The starting design is an 82-residue minibinder that lays two helices across a head decoration protein from Marinomonas. All structures and effects on binding described here are computational predictions, and none has been measured experimentally.

Target sequence: MTEVYQKQNIPTTAGSEPTTFANGQVTSGVTCPKLTPLALRTADSQIVVWEPAGSGGAEKALFLSAMAMDTTAGAAQKEVIKGGYFNEAAINWPDGMTAVQKAAAFAGTPISHSVVR

Starting design: DNDLLRMQQIKDYFDNNILDPIFDPLEDRIDRAAAAAGGGDAALAAFFARLQNELNDFRRRVRQRFYDYVERYFEEERRRRQ

Backbone model:
Amino acid sequence: MTEVYQKQNIPTTAGSEPTTFANGQVTSGVTCPKLTPLALRTADSQIVVWEPAGSGGAEKALFLSAMAMDTTAGAAQKEVIKGGYFNEAAINWPDGMTAVQKAAAFAGTPISHSVVR
Amino acid sequence: DNDLLRMQQIKDYFDNNILDPIFDPLEDRIDRAAAAAGGGDAALAAFFARLQNELNDFRRRVRQRFYDYVERYFEEERRRRQ
């Protein structure tokens, strides 16, 4: 229903802090919506979807997707968010994340988030 | 608080309904062209990577210009109420 687009009015950011961006190469085969947690794979410095139970850098959430991504045709340069203050509800978390896991996900990075009241 | 929420809604509306629909198809077209050019020519690969980055930078500048305008608008409205 077209009204679904109009009813997704939850705010993306949780405050007035500026959002900061970077470009990076996203590995081939990624499909994800905007505001998906992403990581940096250490073997080749390509950006991958964050895998909390993964390894090789994939387990460390470092970015959020700044745009919907589809690299099924091949690896491509995409814009990512590297810093800012976001509404936790707007982030497209992996399934099954607890509140504690979400709160810890971006610890030590310039990204932070909270539940917007 | 009300101003903050309204400002965030306007920024999100712009992103979702104006910016993304303009730039997403263009980025997809460039990505397809990069893939079709193949991986055997390092100079051509570098060209397409640069083009992707230039488009991302331009999109970001357009977004920032709109955000700056919206923020200035709400700052001026707040001052009028004082």

Helix 1 runs mostly along target loops. Its L5 and Q8 rest on the target's P11, D12 hydrogen-bonds to T12, and the acidic D20, E27 and D31 pair with the target's lysines K34 and K78. Helix 2 covers the target's strands, with Q52, N53, N56 and D57 gathered around N23 and Q77, and R60 and R63 reaching F21 and E79.

The first variant combines N56M and R59Q in helix 2. N56 packs against the target's N23, K78 and E79 and hydrogen-bonds to the Q77 backbone, while R59 leans on M67. The variant ranks far worse than the start and has no reliable docked structure. Methionine cannot make that side-chain hydrogen bond and glutamine removes a charge, so either could contribute.

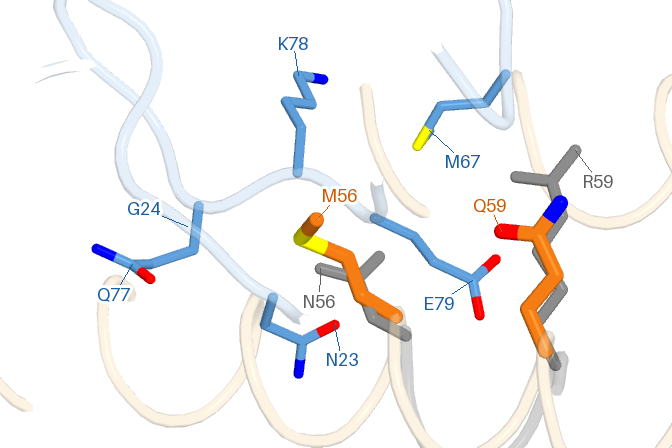
N56M and R59Q overlaid on the earlier pose near target N23, M67 and Q77 to E79, with old side chains gray, new ones orange and target residues blue. In every panel, a dashed line is a polar contact in that particular model; some don't hold up in repeat predictions, and the text doesn't count them.

Next come L4K, Q9M and A49G, at positions that only graze the target: L4 at G15 and S16, Q9 at N9, and A49 at Q77. This variant underperforms the start in silico. None of the new residues gains a firm contact, and the binder's Q8 loses its hydrogen bond to the target's T13 backbone. Glycine may also loosen helix 2.

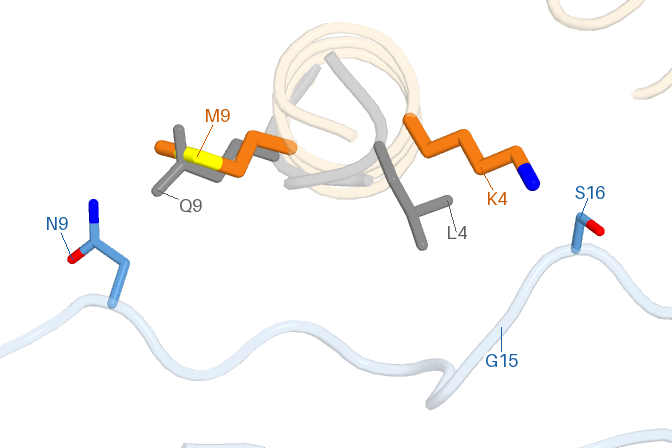
Q9M and L4K beside the target's N9, G15 and S16.

L4I is then paired with D15K, replacing the leucine that skims the target's G15 and S16 and an aspartate just within reach of K34. The result is a much poorer predicted binder, with no dependable pose. A new positive charge near the target's K34 could be repulsive, though D15K is not tested alone.

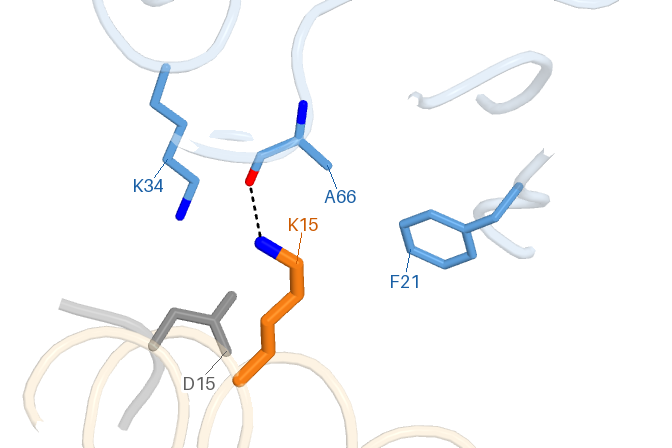
D15K with the target's F21, K34 and A66.

In the variant with Q9L and E54L, the outgoing Q9 brushes the target's N9, and E54 has no lasting target contact. It ranks better, and both substitutions are carried forward. L9 packs on the target's P11, plausibly a good match between a branched hydrocarbon and the nonpolar proline ring. L54 stays off the interface, but might help by favoring the helix. Elsewhere, L4 settles on the target's S16, N53 gains a hydrogen bond to Q77, E27 shifts its packing from M67 to K78, and R60 loses its salt bridge to E79.

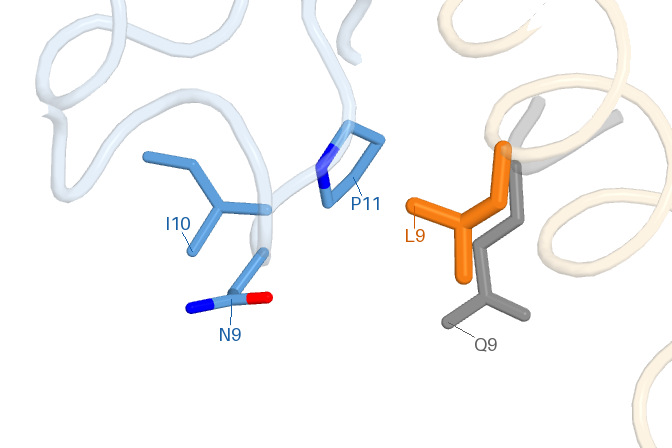
Q9L next to the target's N9, I10 and P11.

L5Y and Q8N alter two residues that pack on the target's P11, with Q8 also hydrogen-bonding to T13 and to the backbone of T13 and G15. Against the best design so far, the variant ranks worse. Y5 still meets P11, but the shorter N8 keeps only the T13 side-chain bond. Lost backbone bonds or the tyrosine's bulk could be responsible.

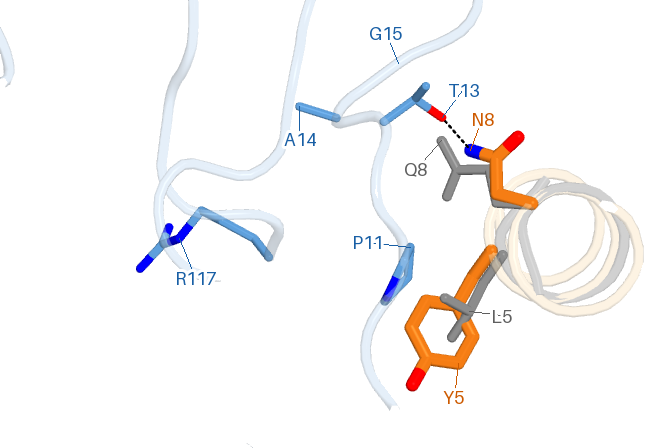
Q8N and L5Y by the target's P11, T13 and G15.

Q8N returns, replacing the same loop-binding glutamine, now with D57N at a residue that hydrogen-bonds to the target's N23. The ranking is essentially unchanged, and neither substitution is adopted. N8 bonds to both T13 and the G15 backbone, N57 keeps the link to N23, and the binder's R60 gains bonds to N23 and E79. Asparagine thus seems tolerable at position 8, which casts suspicion on L5Y in the previous variant.

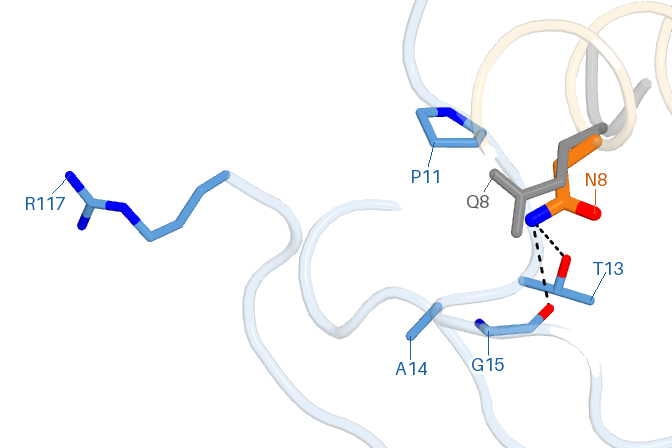
Q8N alongside the target's P11, T13 and G15.

E27I and R60N each remove a charge. E27 packs and forms a salt bridge with the target's K78, and R60 lies across F21 and E79. The variant underperforms by a wide margin and cannot be placed on the target with confidence. Isoleucine cannot pair with lysine, and asparagine is probably too short to span the arginine's partners.

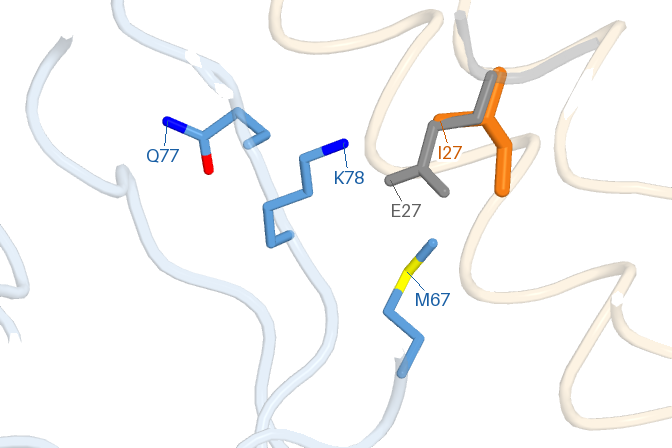
E27I near the target's M67, Q77 and K78.

Another variant joins Q8N with A49T and N56L. Q8 holds the target's P11 to G15 loop, A49 scarcely reaches Q77, and N56 sits among N23, K78 and E79 while bonding to the Q77 backbone. This is a better predicted binder, and all three substitutions join Q9L and E54L in the best design so far. N8 bonds to the target's T13 and G15 backbone, T49 packs on Q77, and L56 nestles against N23, M67, Q77 and K78. The binder's R60 bonds to N23 and E79, while E27 lets go of K78 and N53 loses its packing on N23.

Since Q8N was part of a neutral variant, the added packing at positions 49 and 56 is the likelier source of the gain. Polar side chains such as glutamine and lysine have hydrocarbon stems that a leucine can cover, which may outweigh a lost hydrogen bond.

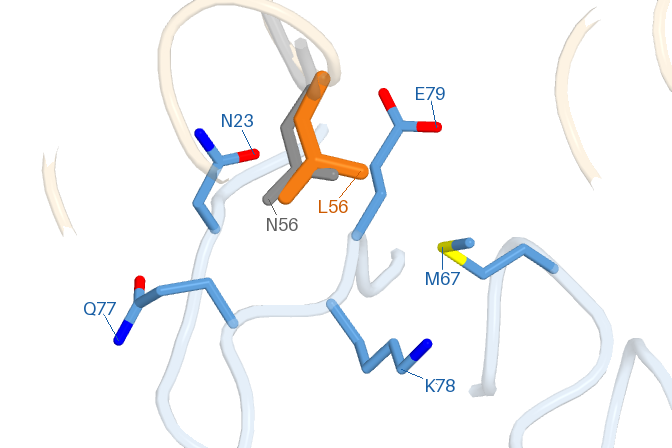
N56L among the target's N23, M67, Q77, K78 and E79.

L9F, R60Y and R63M follow. L9 rests on the target's P11, both arginines pack on F21 and form salt bridges with E79, and R60 also bonds to N23. The ranking drops sharply, and the binder docks in a different pose. Y60 lies against the target's T19, F21, A66 and I81 and bonds to the A66 backbone, M63 moves to T12, and F9 only skims N9. Losing both charges opposite E79 may be what releases the original arrangement, and the new contacts do not make up for it.

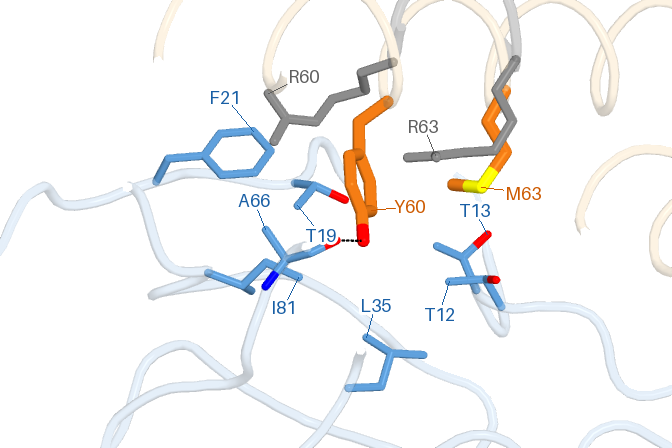
R60Y and R63M near target T12, T19, F21, A66 and I81, with the old binder overlaid on the new pose.

N53D, L56Y and R60T all fall along helix 2. N53 hydrogen-bonds to the target's N23 and Q77, L56 fills the space between N23, M67, Q77 and K78, and R60 ties together F21, N23 and E79. In silico, the variant underperforms badly, leaving its placement uncertain. Tyrosine may crowd the leucine's site, threonine lacks arginine's reach and charge, and aspartate cannot donate hydrogen bonds as asparagine does.

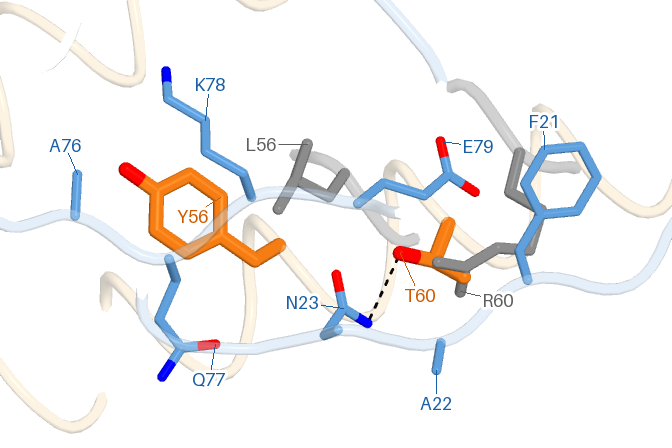
L56Y and R60T over the target's F21 to N23 and A76 to E79.

With L9G, D15Y and Q52I, the residues replaced are the leucine on the target's P11, the aspartate fringing K34, and a glutamine that packs on A76 and Q77 and bonds to the Q77 backbone. The variant ranks far worse, and no convincing complex emerges. Glycine offers P11 no side chain and isoleucine cannot make the glutamine's bond, so both helices may lose support.

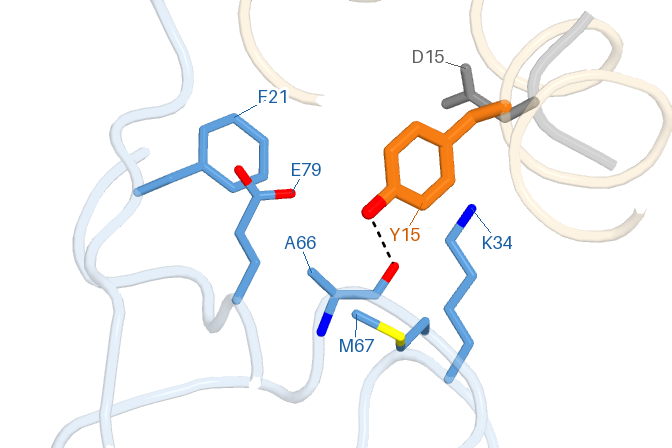
D15Y near the target's F21, K34 and M67.

L9N and T49D exchange residues that pack on the target's P11 and Q77, respectively. Predicted binding is much poorer, again without a trustworthy pose. Both replacements are more polar, and burying them against those surfaces would probably cost favorable contacts with water.

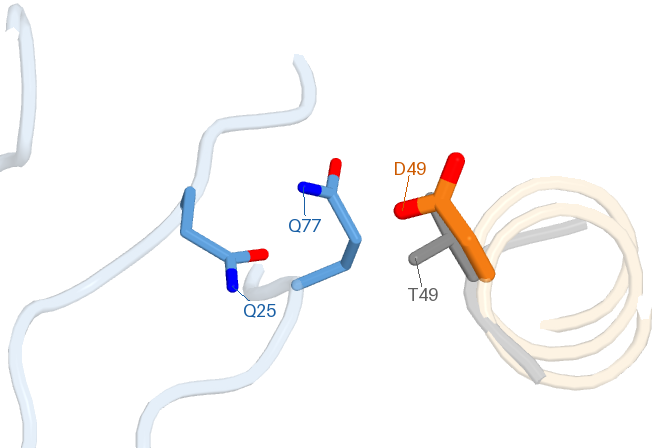
T49D overlaid on the earlier pose, beside the target's Q25 and Q77.

Q52S and R60Q shorten the glutamine on the target's A76 and Q77 and the arginine on F21, N23 and E79. This variant falls far below the best design so far. S52 hardly reaches Q77, and Q60 hydrogen-bonds to N23 and E79 but gives up the F21 packing and the salt bridge. The binder's T49 also leaves Q77, and N53 loses its bonds to N23 and Q77, suggesting a general loosening of helix 2.

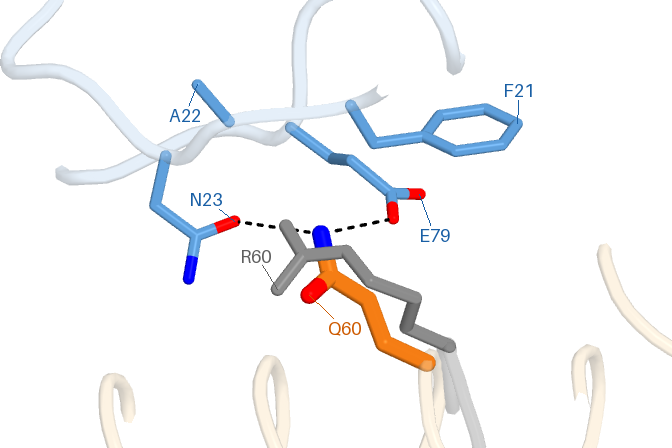
R60Q facing the target's F21, A22, N23 and E79.

L4I is tried again, this time with N16D. L4 now packs on the target's G15 and S16, and the binder's N16 hydrogen-bonds to K34. The variant ranks about level and is not kept. I4 packs only on G15, D16 forms a salt bridge with K34, and N8 adds a bond to the T13 backbone. Small gains and losses may cancel. Isoleucine's acceptance here, albeit in a changed design, points toward D15K as the earlier problem.

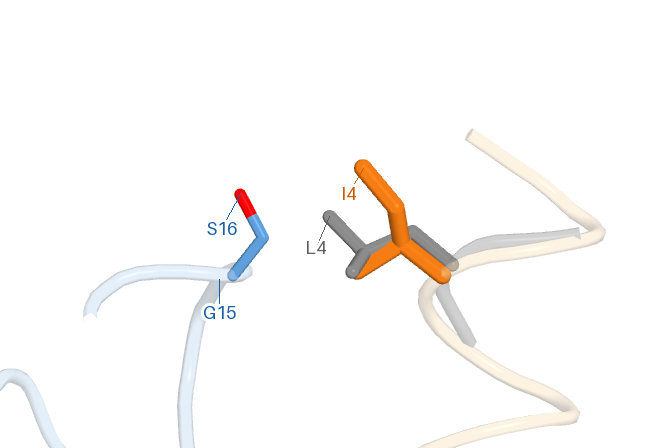
L4I against the target's G15 and S16.

E27S and L56N replace two residues that pack on the target's M67, with L56 also touching N23, Q77 and K78. The outcome is a far poorer predicted binder whose position on the target is unresolved. Asparagine at 56 docked well enough in earlier designs, so its return alone seems an incomplete explanation. Shrinking E27 at the same time may leave M67 with too little cover.

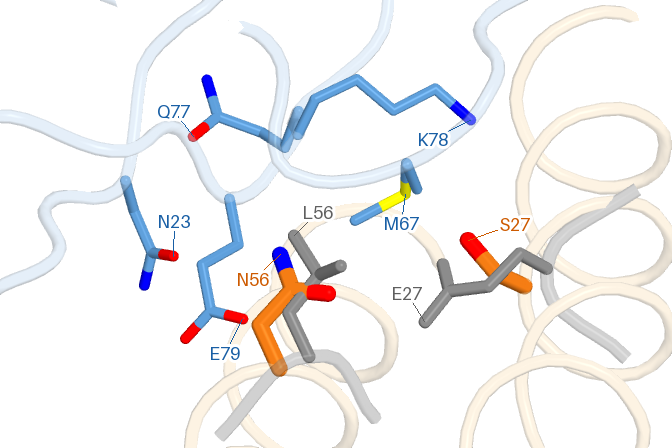
L56N and E27S around the target's N23, M67, Q77 and K78.

L5F and R63V change the leucine on the target's P11 and the arginine that packs on F21 and pairs with E79. The variant ranks much worse and yields no credible pose. Valine is short, uncharged and a weak helix former, while phenylalanine may fit poorly where tyrosine was already suspect.

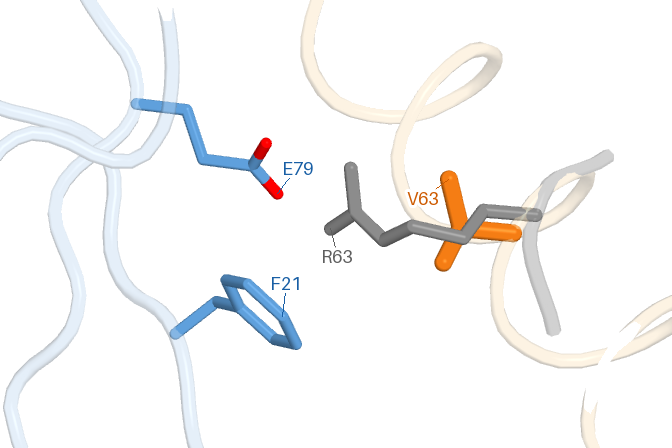
R63V overlaid on the earlier pose, near the target's F21 and E79.

The best design overall carries Q8N, Q9L, A49T, E54L and N56L. It ranks far better than the start, and its interface is modeled with confidence.

Final design: DNDLLRMNLIKDYFDNNILDPIFDPLEDRIDRAAAAAGGGDAALAAFFTRLQNLLLDFRRRVRQRFYDYVERYFEEERRRRQ

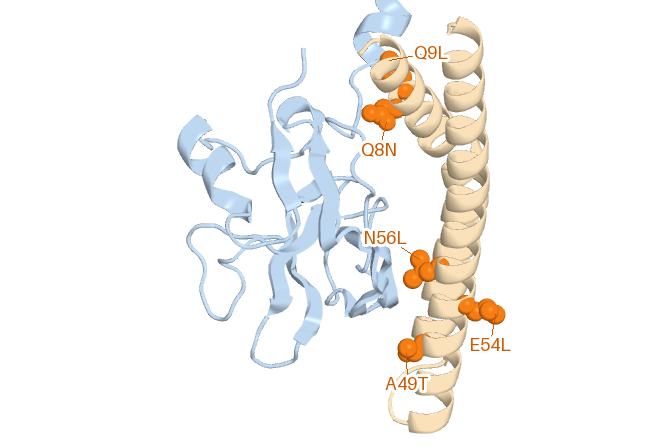
The final complex, with the target pale blue, the binder pale orange and the side chains that differ from the start as orange spheres.

For this target, the predictions favor a binder that combines snug aliphatic packing with well-placed polar side chains, although no substitution was tested alone. On helix 1, that means leucines at 5 and 9 against the target's P11, an amide at 8 for T13 and G15, and aspartate at 12 for T12. Acids at 20 and 31 meet the target's K34 and K78, and glutamate at 27 rests on M67. On helix 2, the favored set is threonine at 49 and amides at 52 and 53 around the target's Q77, leucine at 56 between N23, M67, Q77 and K78, and an acid or amide at 57 for N23. Arginines at 60 and 63 both cover the target's F21 and pair with E79, and every variant that replaces either one ranks far worse.

Positions 4 and 16 appear to accept conservative changes. The predictions argue against aromatic rings at 5, 9 and 56, lysine or tyrosine at 15, glycine or asparagine at 9, aspartate at 49, and shorter side chains at 27, 52, 60 and 63.